# Mutating an antibody Fv against a YegP family protein

The target is a YegP family protein from the Bacteroidota/Chlorobiota group, possibly a single domain of it.

Target sequence: MKNPKFQIYTGANKKVYFRLKSGNGQVVLQSQGYKTKAGAKAGVASVKTHARSVKNFDVKQSKNGKYHFNLISKNKQIVGSSQMYTEKRGCNNGMGAVKKNASSKIEDLT

Starting Fv, numbered sequentially along each chain: VH: QVQLQESGPGLVAPSQSLSITCTVSGFSLTSYDVNWVRQPPGKGLEWLGMILDDGDTLYNSALKSRLSISKDNSKSQVFLKMNSLHTDDTARYYCARYEKMRLDYWGQGTTLTVSS VL: DIVLTQSPASLSASVGETVTITCRASGNVYIDLAWYQQKQGKSPQLLVYYASTLADGVPSRFSGSGSGTQYSLKINSLQPEDFGSYYCQHSYKSPITFGGGTKLEIK

Nothing here has been assayed: all structures and effects on binding are a model's predictions.

## 1. Light-chain position 94

Light-chain S94->V brings a large predicted loss against the starting design, which remains the template for further mutations. This CDR-L3 serine rests against target A12, whereas the valine variant cannot be placed reliably on the target. There may be too little room for a branched side chain.

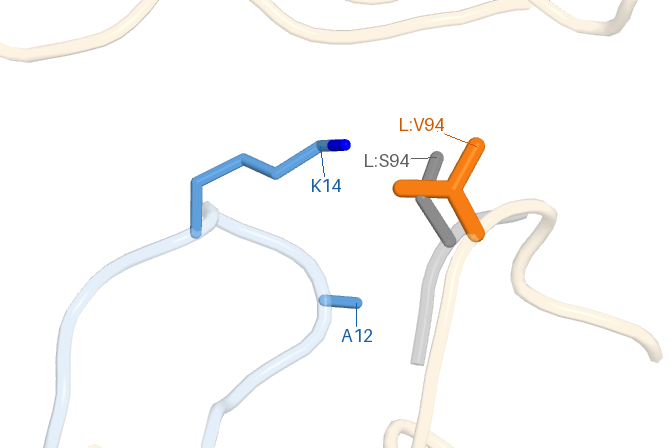
Light-chain S94->V beside target A12 and K14, with the old side chain gray, the new one orange and target residues blue. Dashes in these pictures mark polar contacts in a single prediction; the text follows the consensus of the predictions, so the two can differ.

## 2. Heavy-chain position 58

With heavy-chain L58->Y, the Fv is predicted to bind more weakly. The CDR-H2 leucine touches target N13 and K14, but tyrosine reaches only K14. A rigid ring seems to follow this surface less well, and the template keeps leucine.

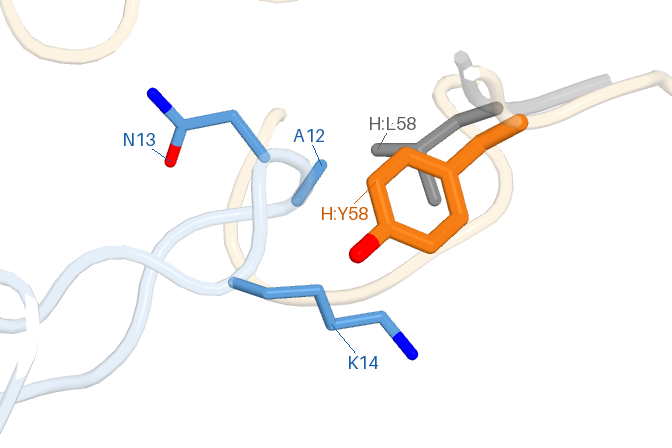
Heavy-chain L58->Y with target A12, N13 and K14.

## 3. Light-chain position 92

Light-chain Y92->M probably gives a predicted loss and is not kept. In CDR-L3, tyrosine hydrogen-bonds to the backbone of target L109. Methionine has no hydroxyl and only grazes target T10, G11 and A12, likely a poor exchange.

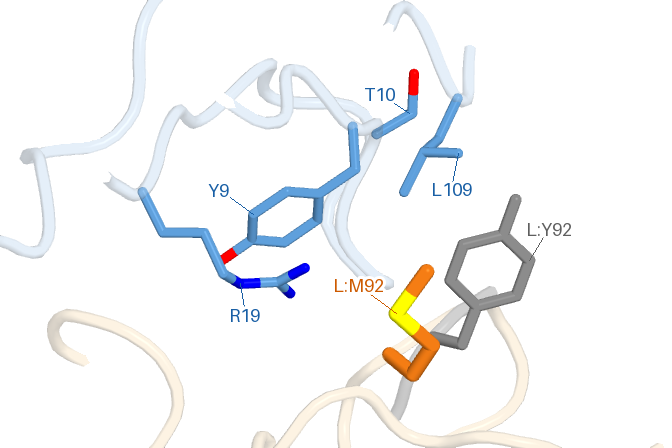
Light-chain Y92->M with target Y9, T10, R19 and L109.

## 4. Heavy-chain position 100

Heavy-chain K100->Q leaves predicted binding essentially unchanged. Like the lysine at this CDR-H3 position, glutamine lies against target Q30, and it adds a hydrogen bond to the backbone of target S31. The charge appears dispensable, but the new bond brings no net benefit, so the template stands.

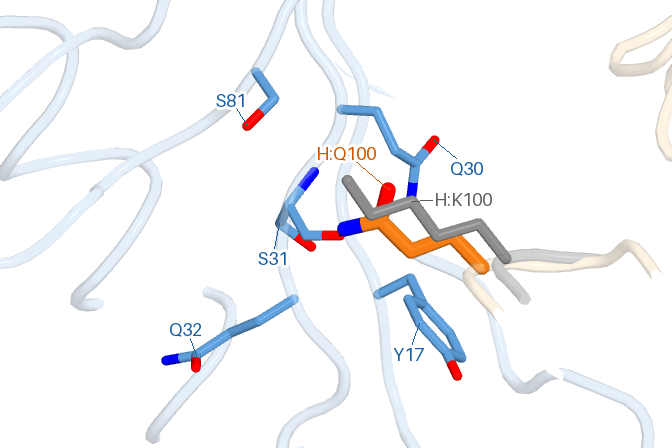
Heavy-chain K100->Q with target Y17, Q30 and S31.

## 5. Light-chain position 91

A predicted loss follows light-chain S91->V, and serine stays. The backbone-to-backbone hydrogen bond between this CDR-L3 residue and target A12 survives, but contacts elsewhere do not. Heavy-chain K100 leaves target Q30, light-chain Y50 leaves target V27, and light-chain Y92 loses its bond to target L109. The extra bulk may shift the surrounding loops.

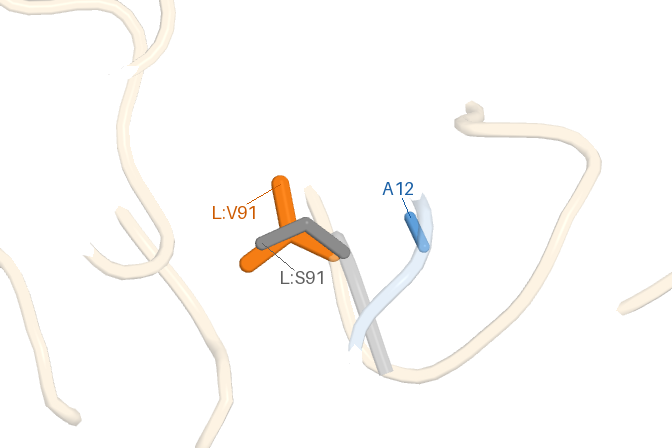
Light-chain S91->V beside target A12.

## 6. Heavy-chain position 52

The heavy-chain L52->Y variant is predicted to bind far more weakly and is set aside. Leucine in CDR-H2 sits against target N13, while tyrosine yields no dependable model of the complex. Several heavy-chain residues surround N13, so crowding is a plausible cause.

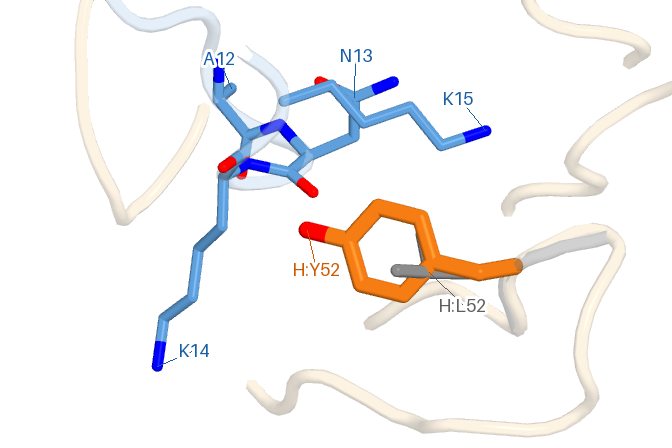
Heavy-chain L52->Y, overlaid on the template's pose, with target A12, N13, K14 and K15.

## 7. Light-chain position 56

Light-chain D56->S makes no appreciable difference to predicted binding. The CDR-L2 aspartate forms a salt bridge with target K66, whereas serine merely brushes target N64, K66 and M84. Heavy-chain K100 also picks up contact with target S31. The bridge seems to contribute little, perhaps because water competes for both charges. The template is unchanged.

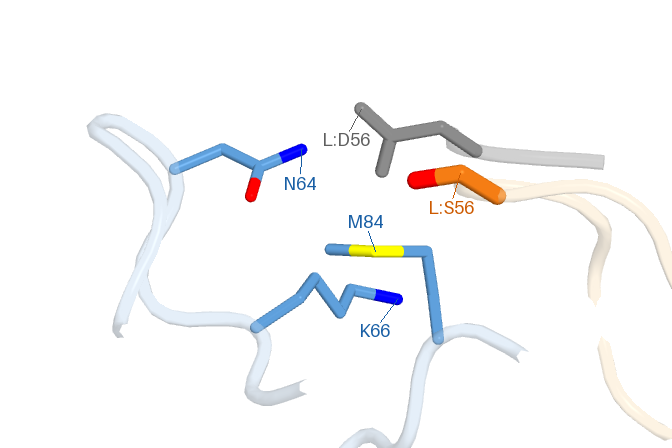
Light-chain D56->S with target N64, K66 and M84.

## 8. Heavy-chain position 100

Heavy-chain K100->N produces a predicted gain and enters the template. Where lysine leans on target Q30, asparagine hydrogen-bonds to target Y9 and the S31 backbone and nestles against Y17. Light-chain D56 also comes into contact with target M84. Glutamine reaches S31 without benefit, so the likelier explanation is the shorter amide's fit near the two tyrosines.

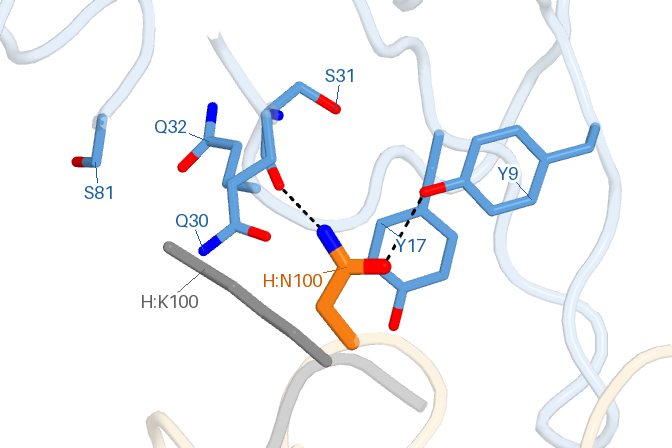
Heavy-chain K100->N with target Y9, Y17, Q30 and S31.

## 9. Heavy-chain position 100

With heavy-chain N100->M, the Fv is predicted to bind more weakly than the new template. Methionine touches target Q30 but gives up asparagine's contacts with Y9, Y17 and S31. Elsewhere, heavy-chain L52 parts from target K15, light-chain T53 parts from target Q83, and light-chain Y50 loses a hydrogen bond to target Y9. A long, nonpolar chain apparently cannot substitute for the amide, so asparagine stays.

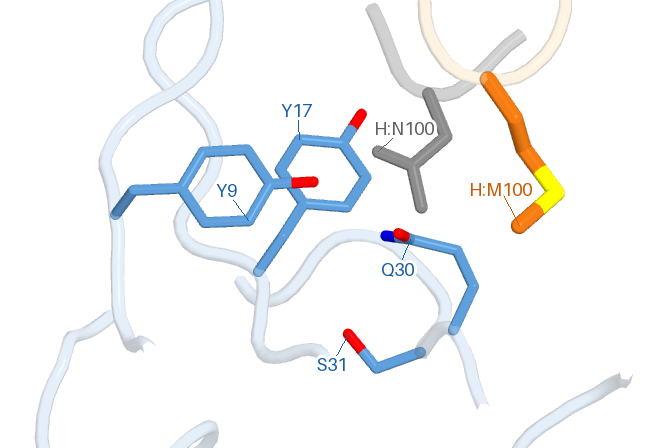
Heavy-chain N100->M with target Y9, Y17, Q30 and S31.

## 10. Light-chain position 30

Light-chain Y30->H is predicted to bind more tightly and is carried forward. Both rings in CDR-L1 rest on target L109, and both residues make a backbone hydrogen bond to target R19. Elsewhere, light-chain Y50 loses its hydrogen bond to target Y9. These contacts do not explain the gain.

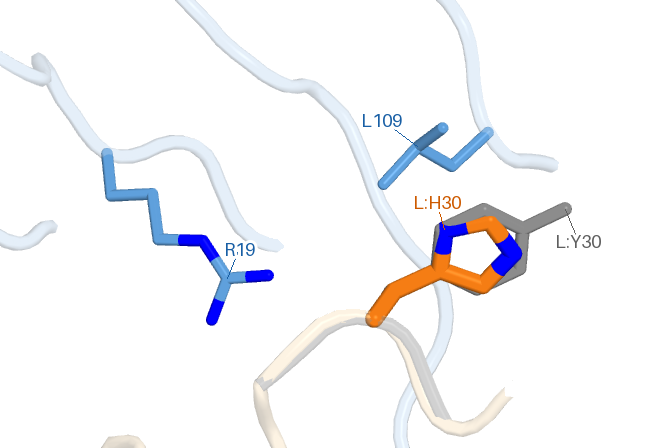
Light-chain Y30->H with target R19 and L109.

## 11. Heavy-chain position 100

For heavy-chain N100->Q, the result is a predicted loss, and the template retains asparagine. Glutamine keeps the contact with target Y17 and the bond to the S31 backbone, and it both touches and hydrogen-bonds to Q30. What it lacks is the bond to target Y9, which lysine and methionine also miss. One extra methylene probably carries the amide past its best partner.

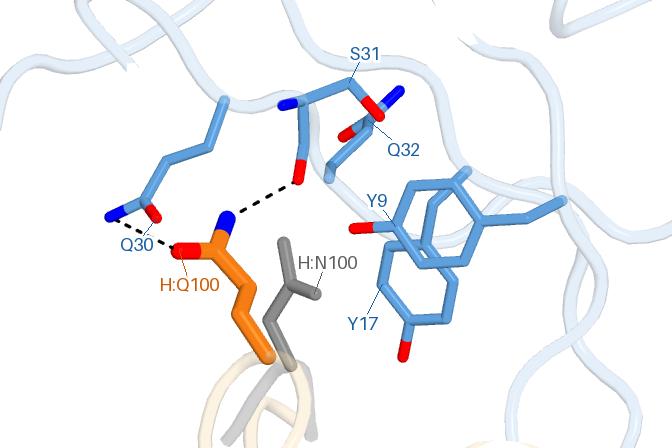
Heavy-chain N100->Q with target Y9, Y17, Q30 and S31.

## 12. Light-chain position 50

A predicted gain comes with light-chain Y50->F, which joins the template. The CDR-L2 ring still lies against target V27 and Q30, but the hydrogen bond to Q30 goes with the hydroxyl. A polar group sheds water on entering an interface, and this bond may not repay that cost. The ring itself appears to be the useful part.

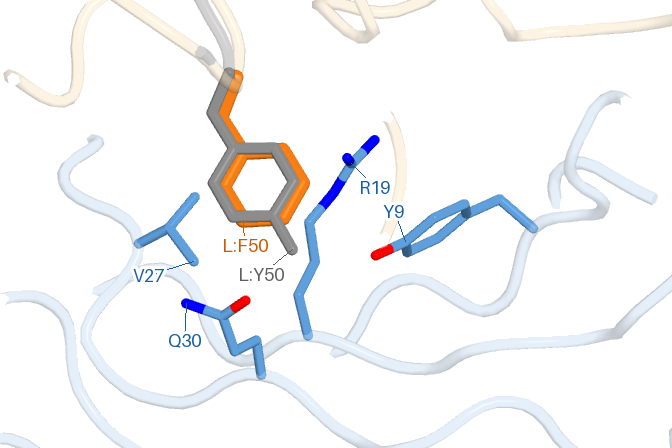
Light-chain Y50->F with target Y9, R19, V27 and Q30.

## 13. Heavy-chain position 33

Heavy-chain D33->Y causes a large predicted loss and is dropped. The CDR-H1 aspartate hydrogen-bonds to target N13 and forms a salt bridge with K15; with tyrosine, no trustworthy binding arrangement emerges. The mutation removes charge and adds bulk at once, and either could be responsible.

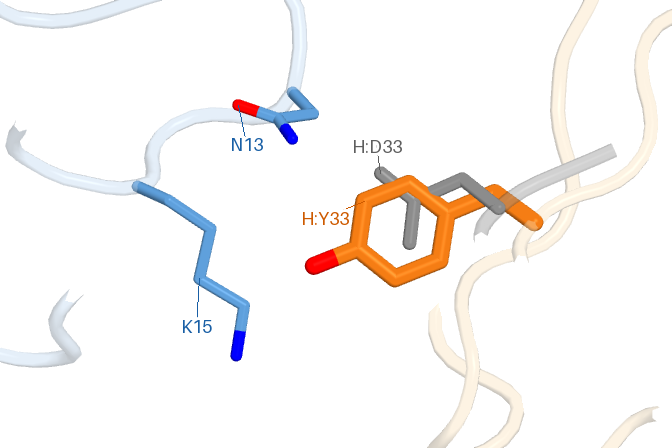
Heavy-chain D33->Y with target N13 and K15.

## 14. Light-chain position 56

Predicted binding holds about level with light-chain D56->P, so the template stays as it is. By now the aspartate simply touches target M84, and proline does the same. Together with the serine variant, this suggests a tolerant position.

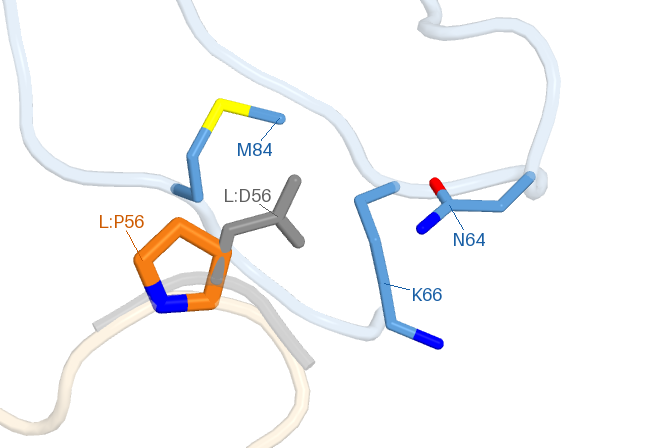
Light-chain D56->P with target N64, K66 and M84.

## 15. Light-chain position 32

The light-chain D32->E variant is predicted to bind much more weakly and is not adopted. Aspartate in CDR-L1 forms a salt bridge with target R19, but glutamate lies against target Y9 instead. Light-chain Y92 also loses its bond to target L109, although heavy-chain M101 gains contact with target Y17. Since the charge is preserved, the bridge seems to depend on side-chain length.

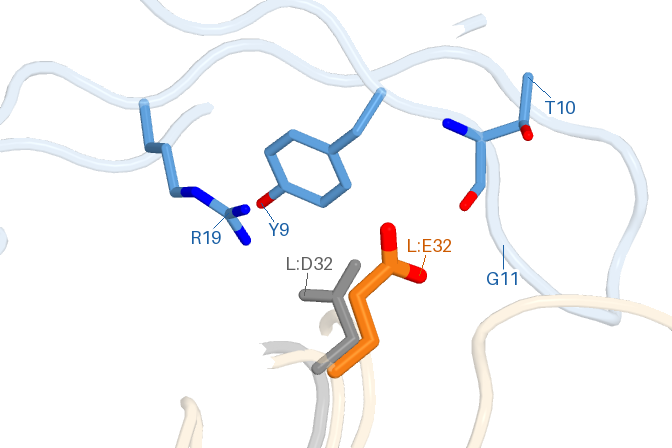
Light-chain D32->E with target Y9, T10, G11 and R19.

## 16. Light-chain position 32

Light-chain D32->Y results in a large predicted loss, leaving aspartate in the template. Tyrosine likewise trades the bridge to target R19 for contact with Y9. Light-chain H30 loses its hold on target R19 and L109, and heavy-chain R102 loses a hydrogen bond to target Q30, which heavy-chain N100 now touches. Both replacements are larger and miss R19, suggesting that the short carboxylate anchors this region.

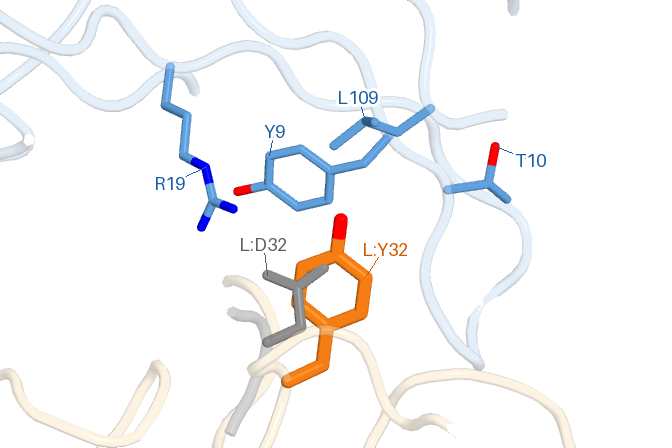
Light-chain D32->Y with target Y9, T10, R19 and L109.

## The resulting design

The best design combines heavy-chain K100->N with light-chain Y30->H and Y50->F. It is predicted to bind far more tightly than the starting Fv, and its interface is modelled with confidence.

Final sequence: VH: QVQLQESGPGLVAPSQSLSITCTVSGFSLTSYDVNWVRQPPGKGLEWLGMILDDGDTLYNSALKSRLSISKDNSKSQVFLKMNSLHTDDTARYYCARYENMRLDYWGQGTTLTVSS VL: DIVLTQSPASLSASVGETVTITCRASGNVHIDLAWYQQKQGKSPQLLVYFASTLADGVPSRFSGSGSGTQYSLKINSLQPEDFGSYYCQHSYKSPITFGGGTKLEIK

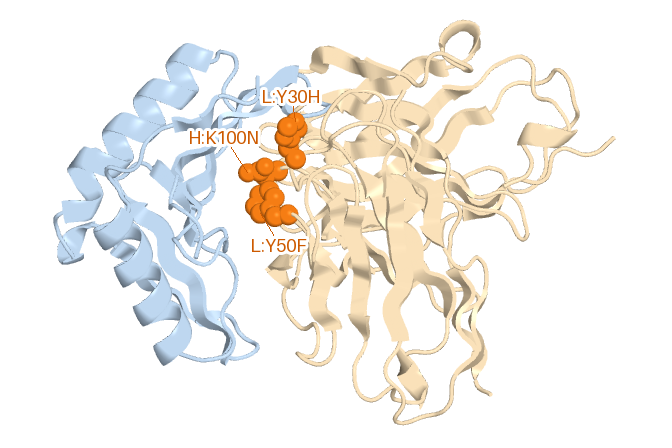
The final complex, with the target pale blue, the Fv pale orange and the side chains that differ from the start as orange spheres.

## What the target wants from a binder

The predictions favor short acidic side chains at light-chain 32, facing target R19, and heavy-chain 33, facing target N13 and K15. Heavy-chain D53 and D54 also pair with target K15 and K35, though neither is tested here.

Around the target's A12 and N13 loop, they favor the existing close fit: serines at light-chain 91 and 94 and leucines at heavy-chain 52 and 58. Heavy-chain M50 and Y98 and light-chain I96 line the same loop, with heavy-chain M101 nearby on target Y9 and G11, but these too are untested.

Heavy-chain 100 does best with a short amide that can hydrogen-bond to target Y9. Light-chain 50 prefers a ring without a hydroxyl against target V27 and Q30. Near target L109, the predictions favor histidine at light-chain 30 and, less certainly, tyrosine at light-chain 92. Light-chain 56 accepts aspartate, serine or proline about equally.

The changes to avoid are added bulk around the A12 and N13 loop, larger residues at light-chain 32 or heavy-chain 33, and long side chains at heavy-chain 100.